# Reading a nanobody interface with a copper domain protein

The target is a blue (type 1) copper domain-containing protein from *Egicoccus halophilus*, and the sequence used here may be just one domain of it. The binder is a 112-residue nanobody (VHH).

Target: MLVVLGILAAGTAGCSGTGATDAHVMMSGELRFEPTTMEIPAGGTVTWRNDGQRPHTVTAIDRERDATGAFDSGEIIGTGTFSHTFDTPGTYVYHCEFHGRSEMVGIIEVTP

Starting nanobody: EVQLVESGGGLVQAGGSLRLSCVASGITVSGRPLAWYRQPPGNERDWVATIASDIIIYADSVKGRFTVSRDNAKNTLYLQMNSLEPEDTATYYCWDYKNEIWGQGTLVTVSS

Structure prediction before any mutation:
């Protein structure tokens, strides 16, 4: 196997080993968070991106499906995004306020 | 090789109770994001409940009547179904979010 040169291996800036955004979730017209589950370390950031087909929210919920206030994007339209940094380890369940009754739910597991 | 095996289904009269079991192998149930779904005869699968860590959320149609629990020593997820109605007749499945795997299902028939 041969490797052909011509690379912009451009990453000359020192890598950040702490707190950088490293996780992404798509909000799809099929009314799903993709991936549905995600694991990140404490201090990590998740970015949700809408695929542009339907409005969505990213709303943390409790066992009664009531908003907890831990995070809430409000309405995301078009190809909008929402980011949240998770500092406290734990399991966070969230849903879309528009589509949660049809199982549009997601899970973030934050490790210590 | 991950497997989920449901059991405990059967014929029950309206107003009765059943407890379903989902025994897992190849994964550990403790803390793991899992769900119960059901498929009524001739219809699509409907979400019933999700458990992630210590958070349990229910579909509106079963809230207050169904209870999810787990026994970590037996690596088993349970669905306690009370006040059963004919509309609860379905094949019940457990779902592993991380591997995206269904069990084979267990049939519950509720007679009037």
């Amino acid at each position: 196997m041969l490797v052909v040169l011509g690379i912009l291996a451009a990453g000359t800036a020192g890598c950040s080993g702490t707190g950088a955004t490293d996780a992404h979730v798509m909000m799809s017209g099929e009314l799903r968070f993709e991936p549905t589950t995600m694991e990140i370390p404490a201090g990590g950031t998740v970015t949700w991106r809408n695929d542009g087909q339907r409005p969505h929210t990213v709303t943390a919920i409790d066992r009664e499906r009531d908003a907890t206030g831990a995070f809430d994007s409000g309405e995301i339209i078009g190809t909008g995004t929402f980011s949240h940094t998770f500092d406290t380890p734990g399991t966070y369940v969230y849903h879309c306020e528009f589509h949660g009754r049809s199982e549009m739910v997601g899970i973030i597991e934050v490790t210590p | 090789e991950v497997q989920l095996v449901e059991s405990g289904g059967g014929l029950v009269q309206a107003g009765g109770s059943l407890r379903l079991s989902c025994v897992a192998s190849g994964i550990t149930v403790s803390g793991r994001p899992l769900a119960w779904y059901r498929q009524p005869p001739g219809n699509e699968r409907d979400w019933v409940a999700t458990i992630a860590s210590d958070i349990i959320i229910y579909a509106d149609s079963v809230k207050g009547r169904f209870t999810v629990s787990r026994d970590n020593a037996k690596n088993t997820l349970y669905l306690q179904m009370n006040s059963l109605e004919p509309e609860d007749t379905a094949t019940y499945y457990c779902w592993d979010y991380k591997n995206e795997i269904w069990g084979q299902g267990t049939l519950v028939t509720v007679s009037s």

The target's site combines strand residues, including Thr37, Thr91, Val93, Val105, Ile107 and Glu109, with loop residues such as Thr36, Asp62, Arg63, Arg65, Arg101 and Glu103. The nanobody meets it with all three CDR loops and part of its framework. Numbering runs sequentially along each chain, without an antibody scheme.

Every structure and change in binding below is a computational prediction, unconfirmed by measurement. Each variant makes replacements in the reference, the best nanobody so far, and is compared with it.

## 1. Ile55Met + Trp95Lys

Ile55Met + Trp95Lys has a strongly favorable predicted effect on binding. In CDR2, Ile55 rests against target Arg63 and Val93. Met55 keeps those contacts and also reaches target Asp62, plausibly because its unbranched chain is longer and more flexible. Position 95 in CDR3 makes no lasting target contact as either Trp or Lys, though an indirect contribution remains possible. Both replacements enter the reference.

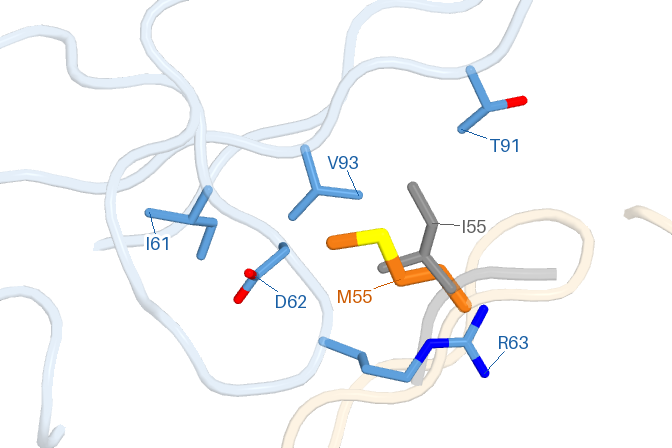
Ile55Met near target Asp62, Arg63 and Val93, with the old side chain gray, the new one orange and target residues blue. Each close-up shows one of several predicted models, with close polar atoms joined by dashes; the text counts only contacts that most of the models share.

## 2. Gly31Arg + Ile56Leu

Consider Gly31Arg + Ile56Leu: predicted affinity is lowered. Position 31 in CDR1 only grazes target Glu109 before and after, so the added positive charge finds no salt bridge. Position 56 in CDR2 likewise stays at the fringe of target Arg63. These contacts do not explain the loss, and the reference stands.

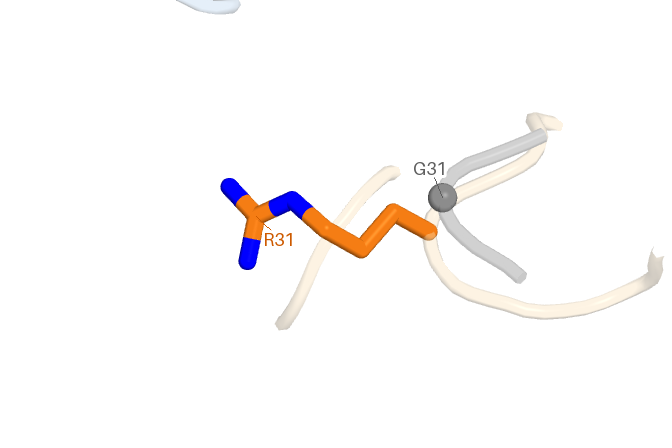
Gly31Arg, with no target residue close enough to draw.

## 3. Ile56Tyr + Ile57Arg

The binder bearing Ile56Tyr + Ile57Arg is predicted to engage the target far less tightly. No reliable bound arrangement emerges. In the reference, Ile56 is peripheral, while Ile57 lies against target Arg63 and Val105. An arginine there would bring positive charge toward an already positive loop, a possible cause, although the bulky Tyr56 may contribute. Neither is kept.

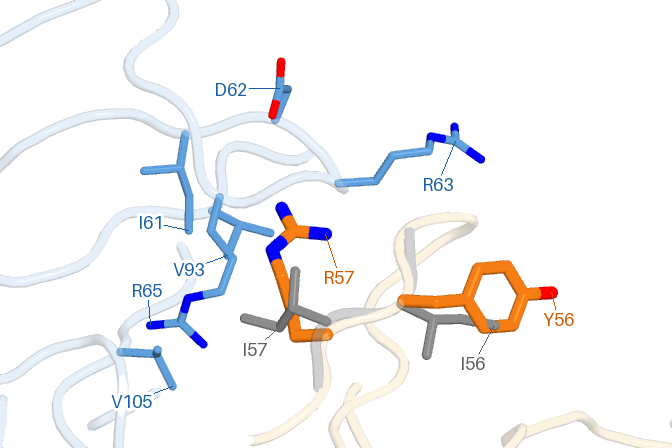
Ile57Arg and Ile56Tyr laid onto the earlier design's pose, near target Arg63, Arg65 and Val105.

## 4. Asp54Pro + Tyr97Phe

For Asp54Pro + Tyr97Phe, the prediction is a large loss of affinity. The model cannot place this variant with confidence. In the reference, Asp54 skims target Arg63, and Tyr97 in CDR3 covers target Thr36, Thr37 and Ile107. Phenylalanine removes only a hydroxyl, whereas proline restricts the backbone and might distort CDR2. The two effects cannot be separated, and both replacements are dropped.

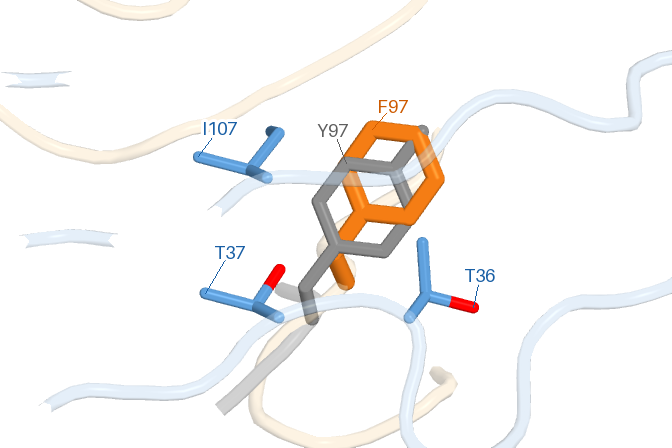
Tyr97Phe beside target Thr36, Thr37 and Ile107.

## 5. Met55Trp + Ile57Trp

The expected effect of Met55Trp + Ile57Trp is much weaker binding. Met55 and Ile57 sit on either side of target Arg63's contact patch, with target Val93 by the first and Val105 by the second. Two rigid indole rings may be too much for that space, though the variant yields no trustworthy complex to inspect. The reference is unchanged.

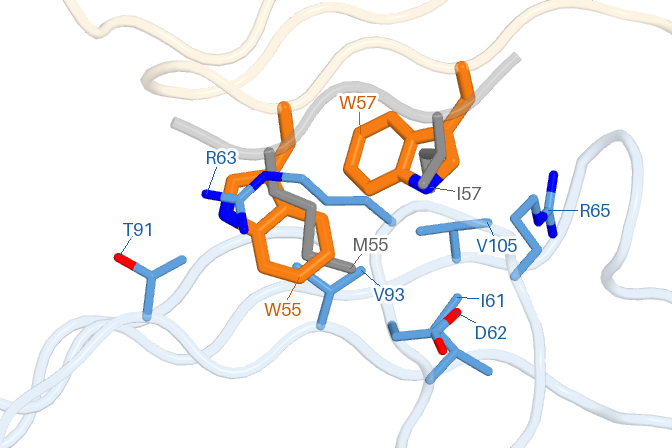
Met55Trp and Ile57Trp near target Arg63, Val93 and Val105.

## 6. Met55Gly + Tyr97Ser

Met55Gly + Tyr97Ser is computed to be strongly unfavorable for binding. Its position on the target becomes uncertain. Glycine removes the side chain that meets target Asp62, Arg63 and Val93, and serine removes the ring over target Thr36, Thr37 and Ile107. Stripping nonpolar surface from two patches at once probably costs too much. Neither replacement is retained.

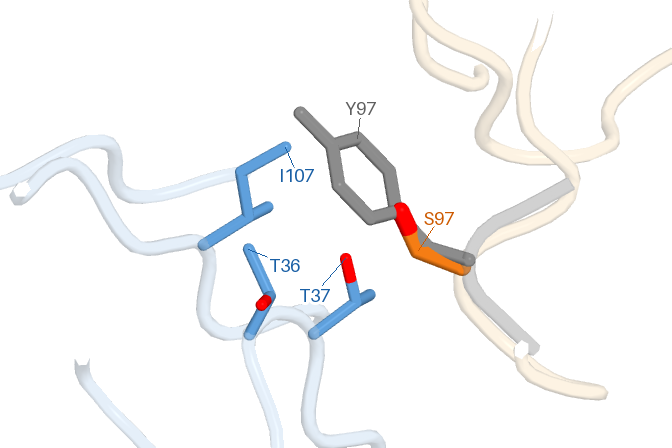
Tyr97Ser beside target Thr36, Thr37 and Ile107.

## 7. Ala52Gln + Met55Tyr

With Ala52Gln + Met55Tyr, modelled affinity is sharply lowered. No dependable pose is found. The methyl group of Ala52 in CDR2 sits on target Ile107, a nonpolar surface with little to offer a long polar amide. Tyrosine also puts a stiff ring where flexible Met55 fits. Either could be responsible, and the reference stays.

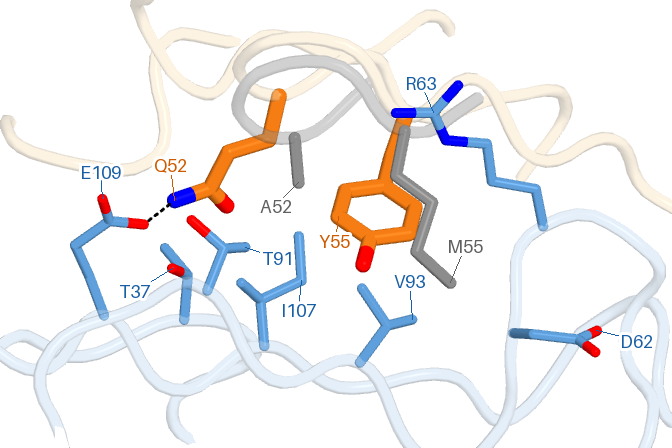
Ala52Gln and Met55Tyr near target Arg63, Val93 and Ile107.

## 8. Tyr58Phe + Tyr97Leu

The binder carrying Tyr58Phe + Tyr97Leu is expected to hold the target more tightly. Tyr58 in CDR2 only brushes target Arg65, but Phe58 forms a backbone hydrogen bond to it. Since phenylalanine's side chain has no polar group, this may reflect a small shift of the chain. Leu97 touches target Thr36, Thr37 and Ile107 more lightly than Tyr97 does, so close packing there seems dispensable. The pair joins the reference, with the credit unassigned.

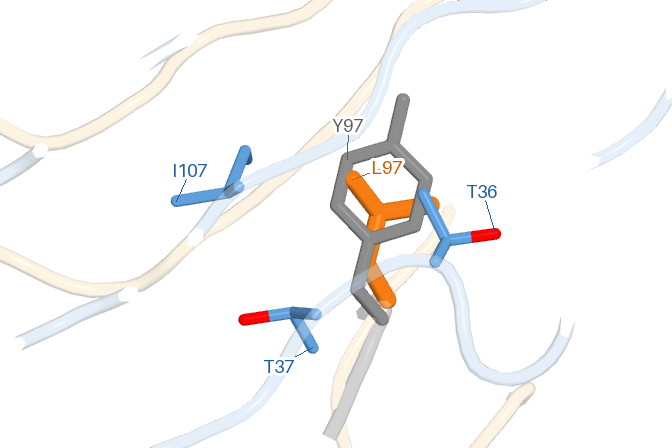
Tyr97Leu beside target Thr36, Thr37 and Ile107.

## 9. Pro33Arg + Ile56Leu

Pro33Arg + Ile56Leu brings a large predicted loss of affinity. The complex can no longer be modelled convincingly. In the reference, Pro33 in CDR1 presses on target Thr37, and arginine exchanges that compact ring for a long charged chain. Leu56 allows a bound pose in variant 2, which casts suspicion on Arg33, although the reference has since changed. Both are discarded.

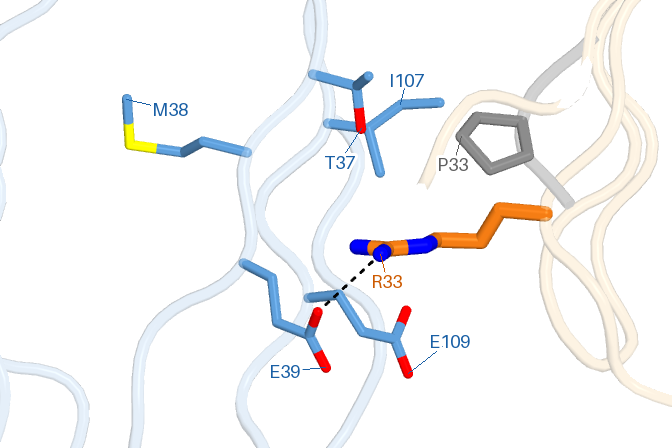
Pro33Arg near target Thr37, Glu39, Ile107 and Glu109.

## 10. Ile56Thr + Glu100Gln

The likely effect of Ile56Thr + Glu100Gln is that predicted binding stays about the same. Thr56 skims target Arg63 just as Ile56 does. In CDR3, Glu100 has a faint contact with target Thr36 that Gln100 does not maintain. Both positions lie at the rim, which may explain why changes in polarity and charge are tolerated. The reference is kept.

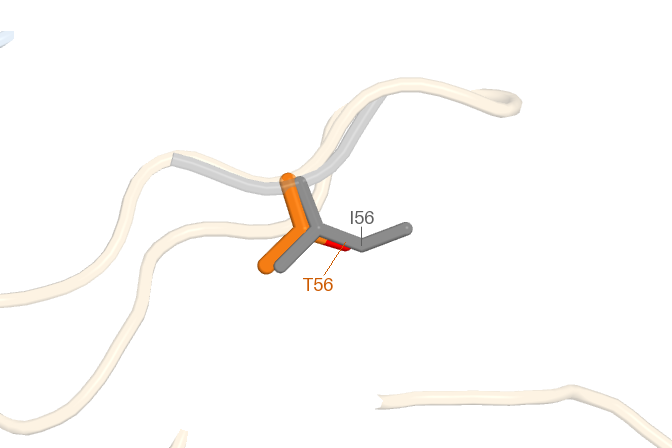
Ile56Thr, with no target residue near enough to show.

## 11. Ala52Val + Leu97Tyr

Ala52Val + Leu97Tyr is predicted to be unfavorable for binding. Val52 adds target Thr91 to its contact with Ile107, and Tyr97 again lies firmly on target Thr36, Thr37 and Ile107. Elsewhere, binder Asp54 gains a backbone hydrogen bond to target Arg63, and binder Ile57 meets target Val105. The richer contacts do not explain the decline, a reminder that touching more need not mean fitting better. Neither replacement is adopted.

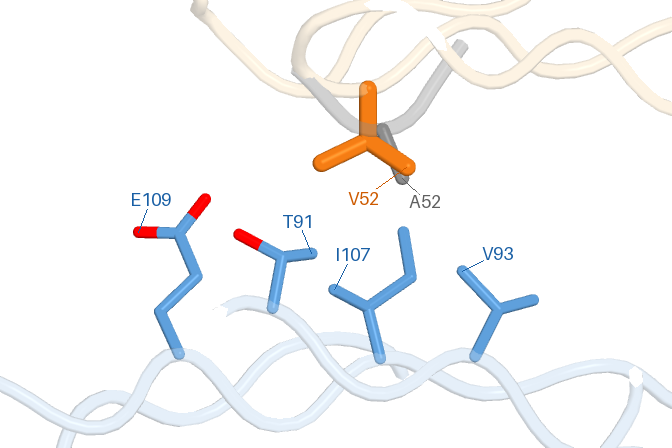
Ala52Val near target Thr91, Val93, Ile107 and Glu109.

## 12. Gly31Pro + Leu97Asp

Take Gly31Pro + Leu97Asp: computed affinity falls steeply. No credible bound structure results. Gly31, at the edge of target Glu109, gives way to a residue with far less backbone freedom. Aspartate puts a charge where Leu97 lightly meets target Thr36, Thr37 and Ile107, none of which can neutralize it. Both are plausible liabilities, and the reference holds.

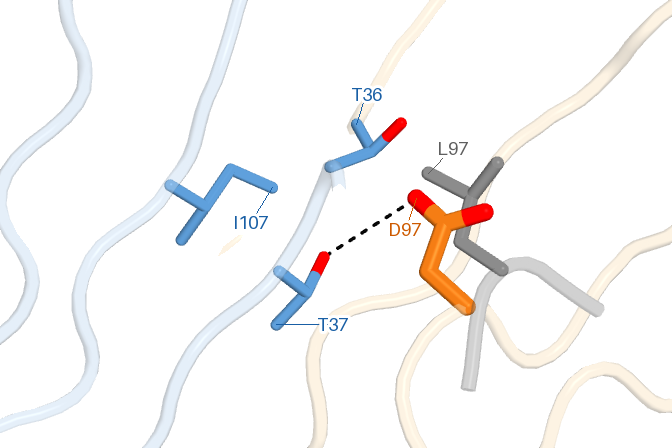
Leu97Asp beside target Thr36, Thr37 and Ile107.

## 13. Gly31Leu + Ile57Val

The binder with Gly31Leu + Ile57Val is modelled as engaging the target less tightly. Leu31 loses glycine's faint contact with target Glu109. Ile57 lies against target Arg63 and Arg65, while the shorter Val57 keeps Arg65 and trades Arg63 for target Ile61. Poorer cover of the arginine's hydrocarbon stem may matter, as may the loss of glycine's flexibility. Both are left behind.

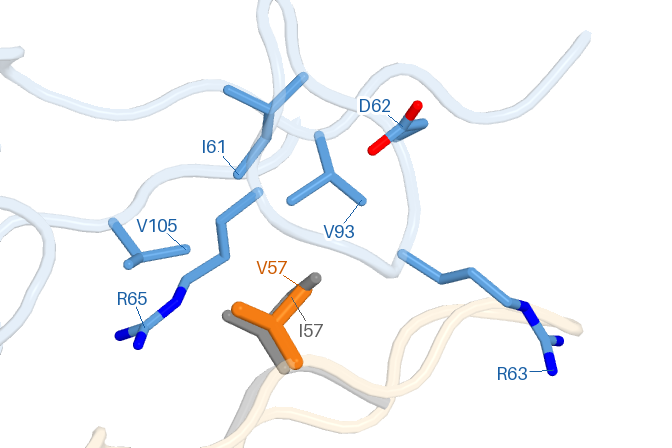
Ile57Val near target Ile61, Arg63 and Arg65.

## 14. Ala52Asn + Ile57Val

For Ala52Asn + Ile57Val, the computed outcome is a large loss of affinity. This time the binder has no well-defined placement. Val57 permits one in variant 13, on the same reference, so Asn52 is the stronger suspect. It brings a larger, polar group to the spot where alanine meets target Ile107. The reference is unchanged.

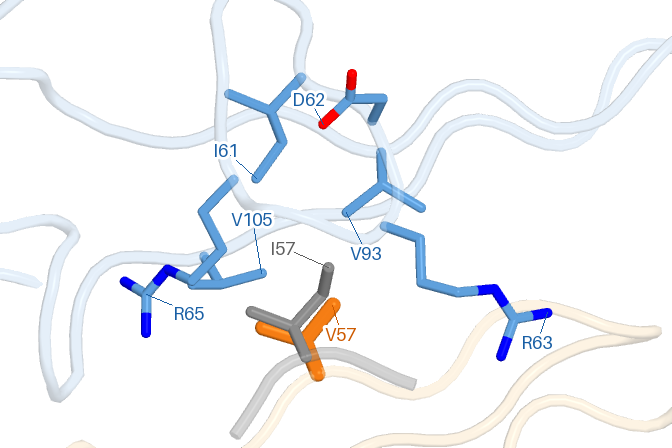
Ile57Val beside target Arg63, Arg65 and Val105.

## 15. Met55Leu + Ala59Phe

The expected result of Met55Leu + Ala59Phe is weaker binding. Leu55 keeps target Arg63 and Val93 but misses Asp62, much like the original isoleucine. In CDR2, Phe59 leans on target Arg101, which Ala59 only grazes. Binder Lys95 also comes close to target Arg32, pairing like charges. That repulsion and the shorter reach at position 55 may outweigh the new packing. Neither is kept.

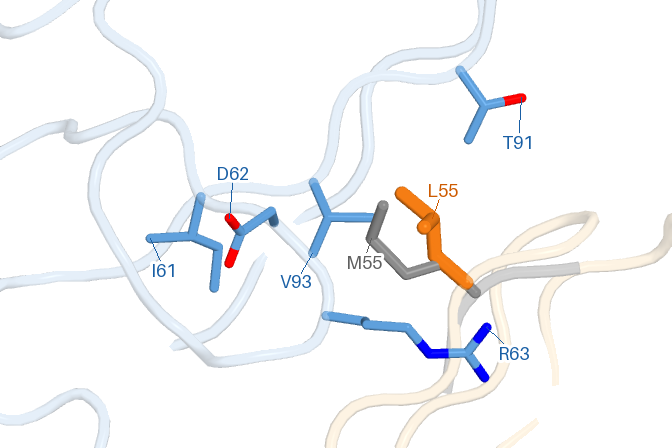
Met55Leu near target Asp62, Arg63 and Val93.

## 16. Gly31Met + Asp54Arg

Gly31Met + Asp54Arg has an unfavorable predicted effect on binding. Met31 remains marginal to target Glu109. Asp54 has no persistent target contact in this reference, whereas Arg54 makes a backbone hydrogen bond to target Arg63. The contacts give no clear cause, although every variant replacing either residue has fared worse, which hints at a role in loop shape. The reference stands.

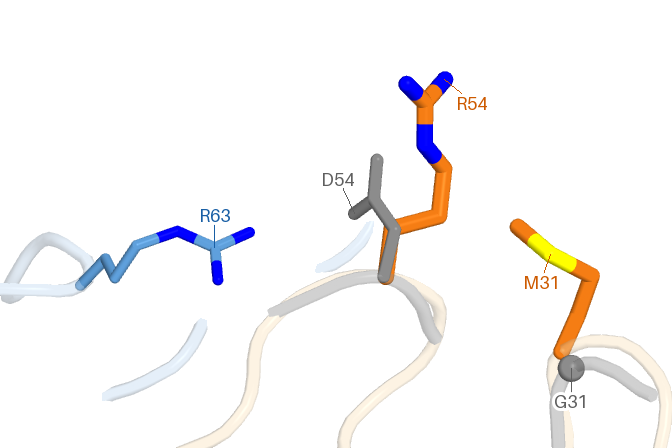
Gly31Met and Asp54Arg, shown with target Arg63.

## 17. Thr50Met + Asp54Gln

With Thr50Met + Asp54Gln, predicted affinity is greatly lowered. Thr50 in CDR2 sits on target Val105 and Ile107, and Met50 extends to target Thr36 as well. Gln54 gains a backbone hydrogen bond to target Arg63, while binder Ser53 forms hydrogen bonds to target Thr91 and Glu109. These additions leave the loss unexplained, and both replacements are dropped.

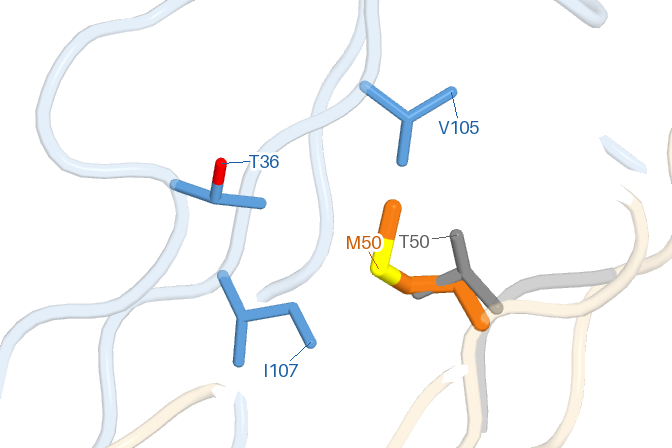
Thr50Met near target Thr36, Val105 and Ile107.

## 18. Pro33Thr + Ala59Asp

The binder bearing Pro33Thr + Ala59Asp is predicted to engage the target much less tightly. No reliable pose survives. Threonine removes the proline ring that rests on target Thr37 and may steady CDR1. Asp59 might seem a natural partner for nearby target Arg101, but it also adds negative charge beside binder Asp60. The cause is unresolved, and the reference remains.

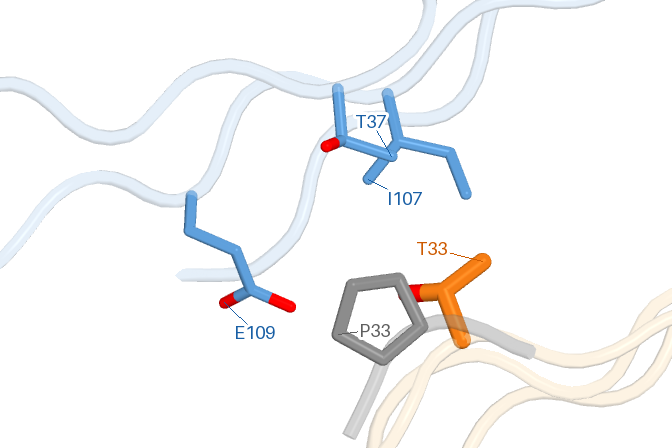
Pro33Thr near target Thr37, Ile107 and Glu109.

## 19. Ile56Val + Ala59Gly

For Ile56Val + Ala59Gly, the prediction is a gain of affinity. Val56 skims target Arg63 as isoleucine does, and Gly59 gives up alanine's slight contact with target Arg101. Neither position gains a contact that explains the improvement. Glycine may let the backbone settle next to binder Asp60, but that is conjecture. Both replacements enter the reference.

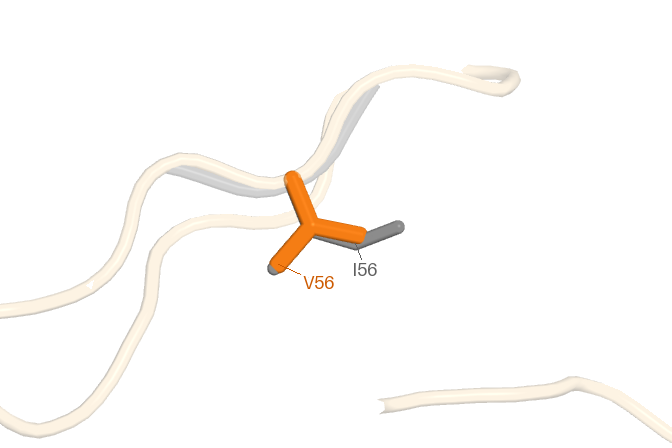
Ile56Val, with no target residue close enough to appear.

## The resulting design

Variant 19 is the best overall, carrying Ile55Met + Ile56Val + Tyr58Phe + Ala59Gly + Trp95Lys + Tyr97Leu. Its predicted binding is far better than the starting nanobody's, though the modelled interface is only moderately confident.

Final nanobody: EVQLVESGGGLVQAGGSLRLSCVASGITVSGRPLAWYRQPPGNERDWVATIASDMVIFGDSVKGRFTVSRDNAKNTLYLQMNSLEPEDTATYYCKDLKNEIWGQGTLVTVSS

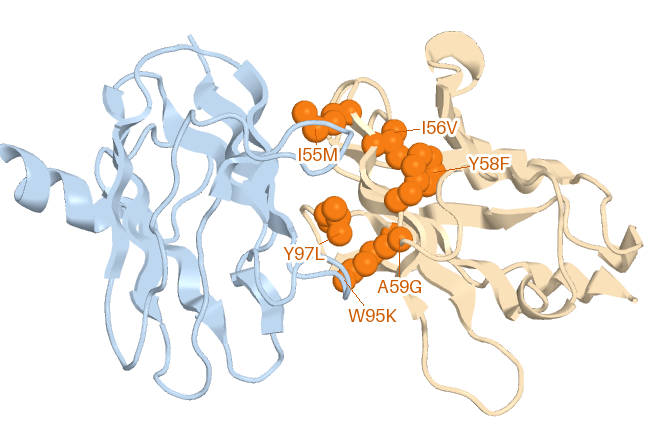
The whole final complex, with the target pale blue, the binder pale orange and side chains that differ from the start as orange spheres.

## What this target wants

The predictions favor compact side chains against the target's strands: binder Pro33 on Thr37 and Glu109, Ala52 on Ile107, and Ser53 on Thr91. Beside the target's arginine loop they favor nonpolar, nonaromatic chains, with flexible Met55 reaching Asp62, Arg63 and Val93, and Ile57 lying on Arg65.

Binder Asp60 and Lys98 form salt bridges with target Arg101 and Glu109, respectively. Framework Tyr37 hydrogen-bonds to target Glu103, and framework Trp47 covers target Glu103 and Val105. These binder residues are never replaced, so their importance is inferred from the structures alone.

Because replacements come in pairs, individual preferences remain tentative. The favored design has Val56, Phe58, Gly59, Lys95 and Leu97 outside its main contacts, and retains Gly31, Thr50 and Asp54. The predictions discourage larger or polar residues at 52, aromatic rings or glycine at 55, arginine or tryptophan at 57, small polar residues at 97, and replacing Pro33. They also give no reason to add contacts for their own sake, since several variants that touch more of the target are predicted to bind it less well.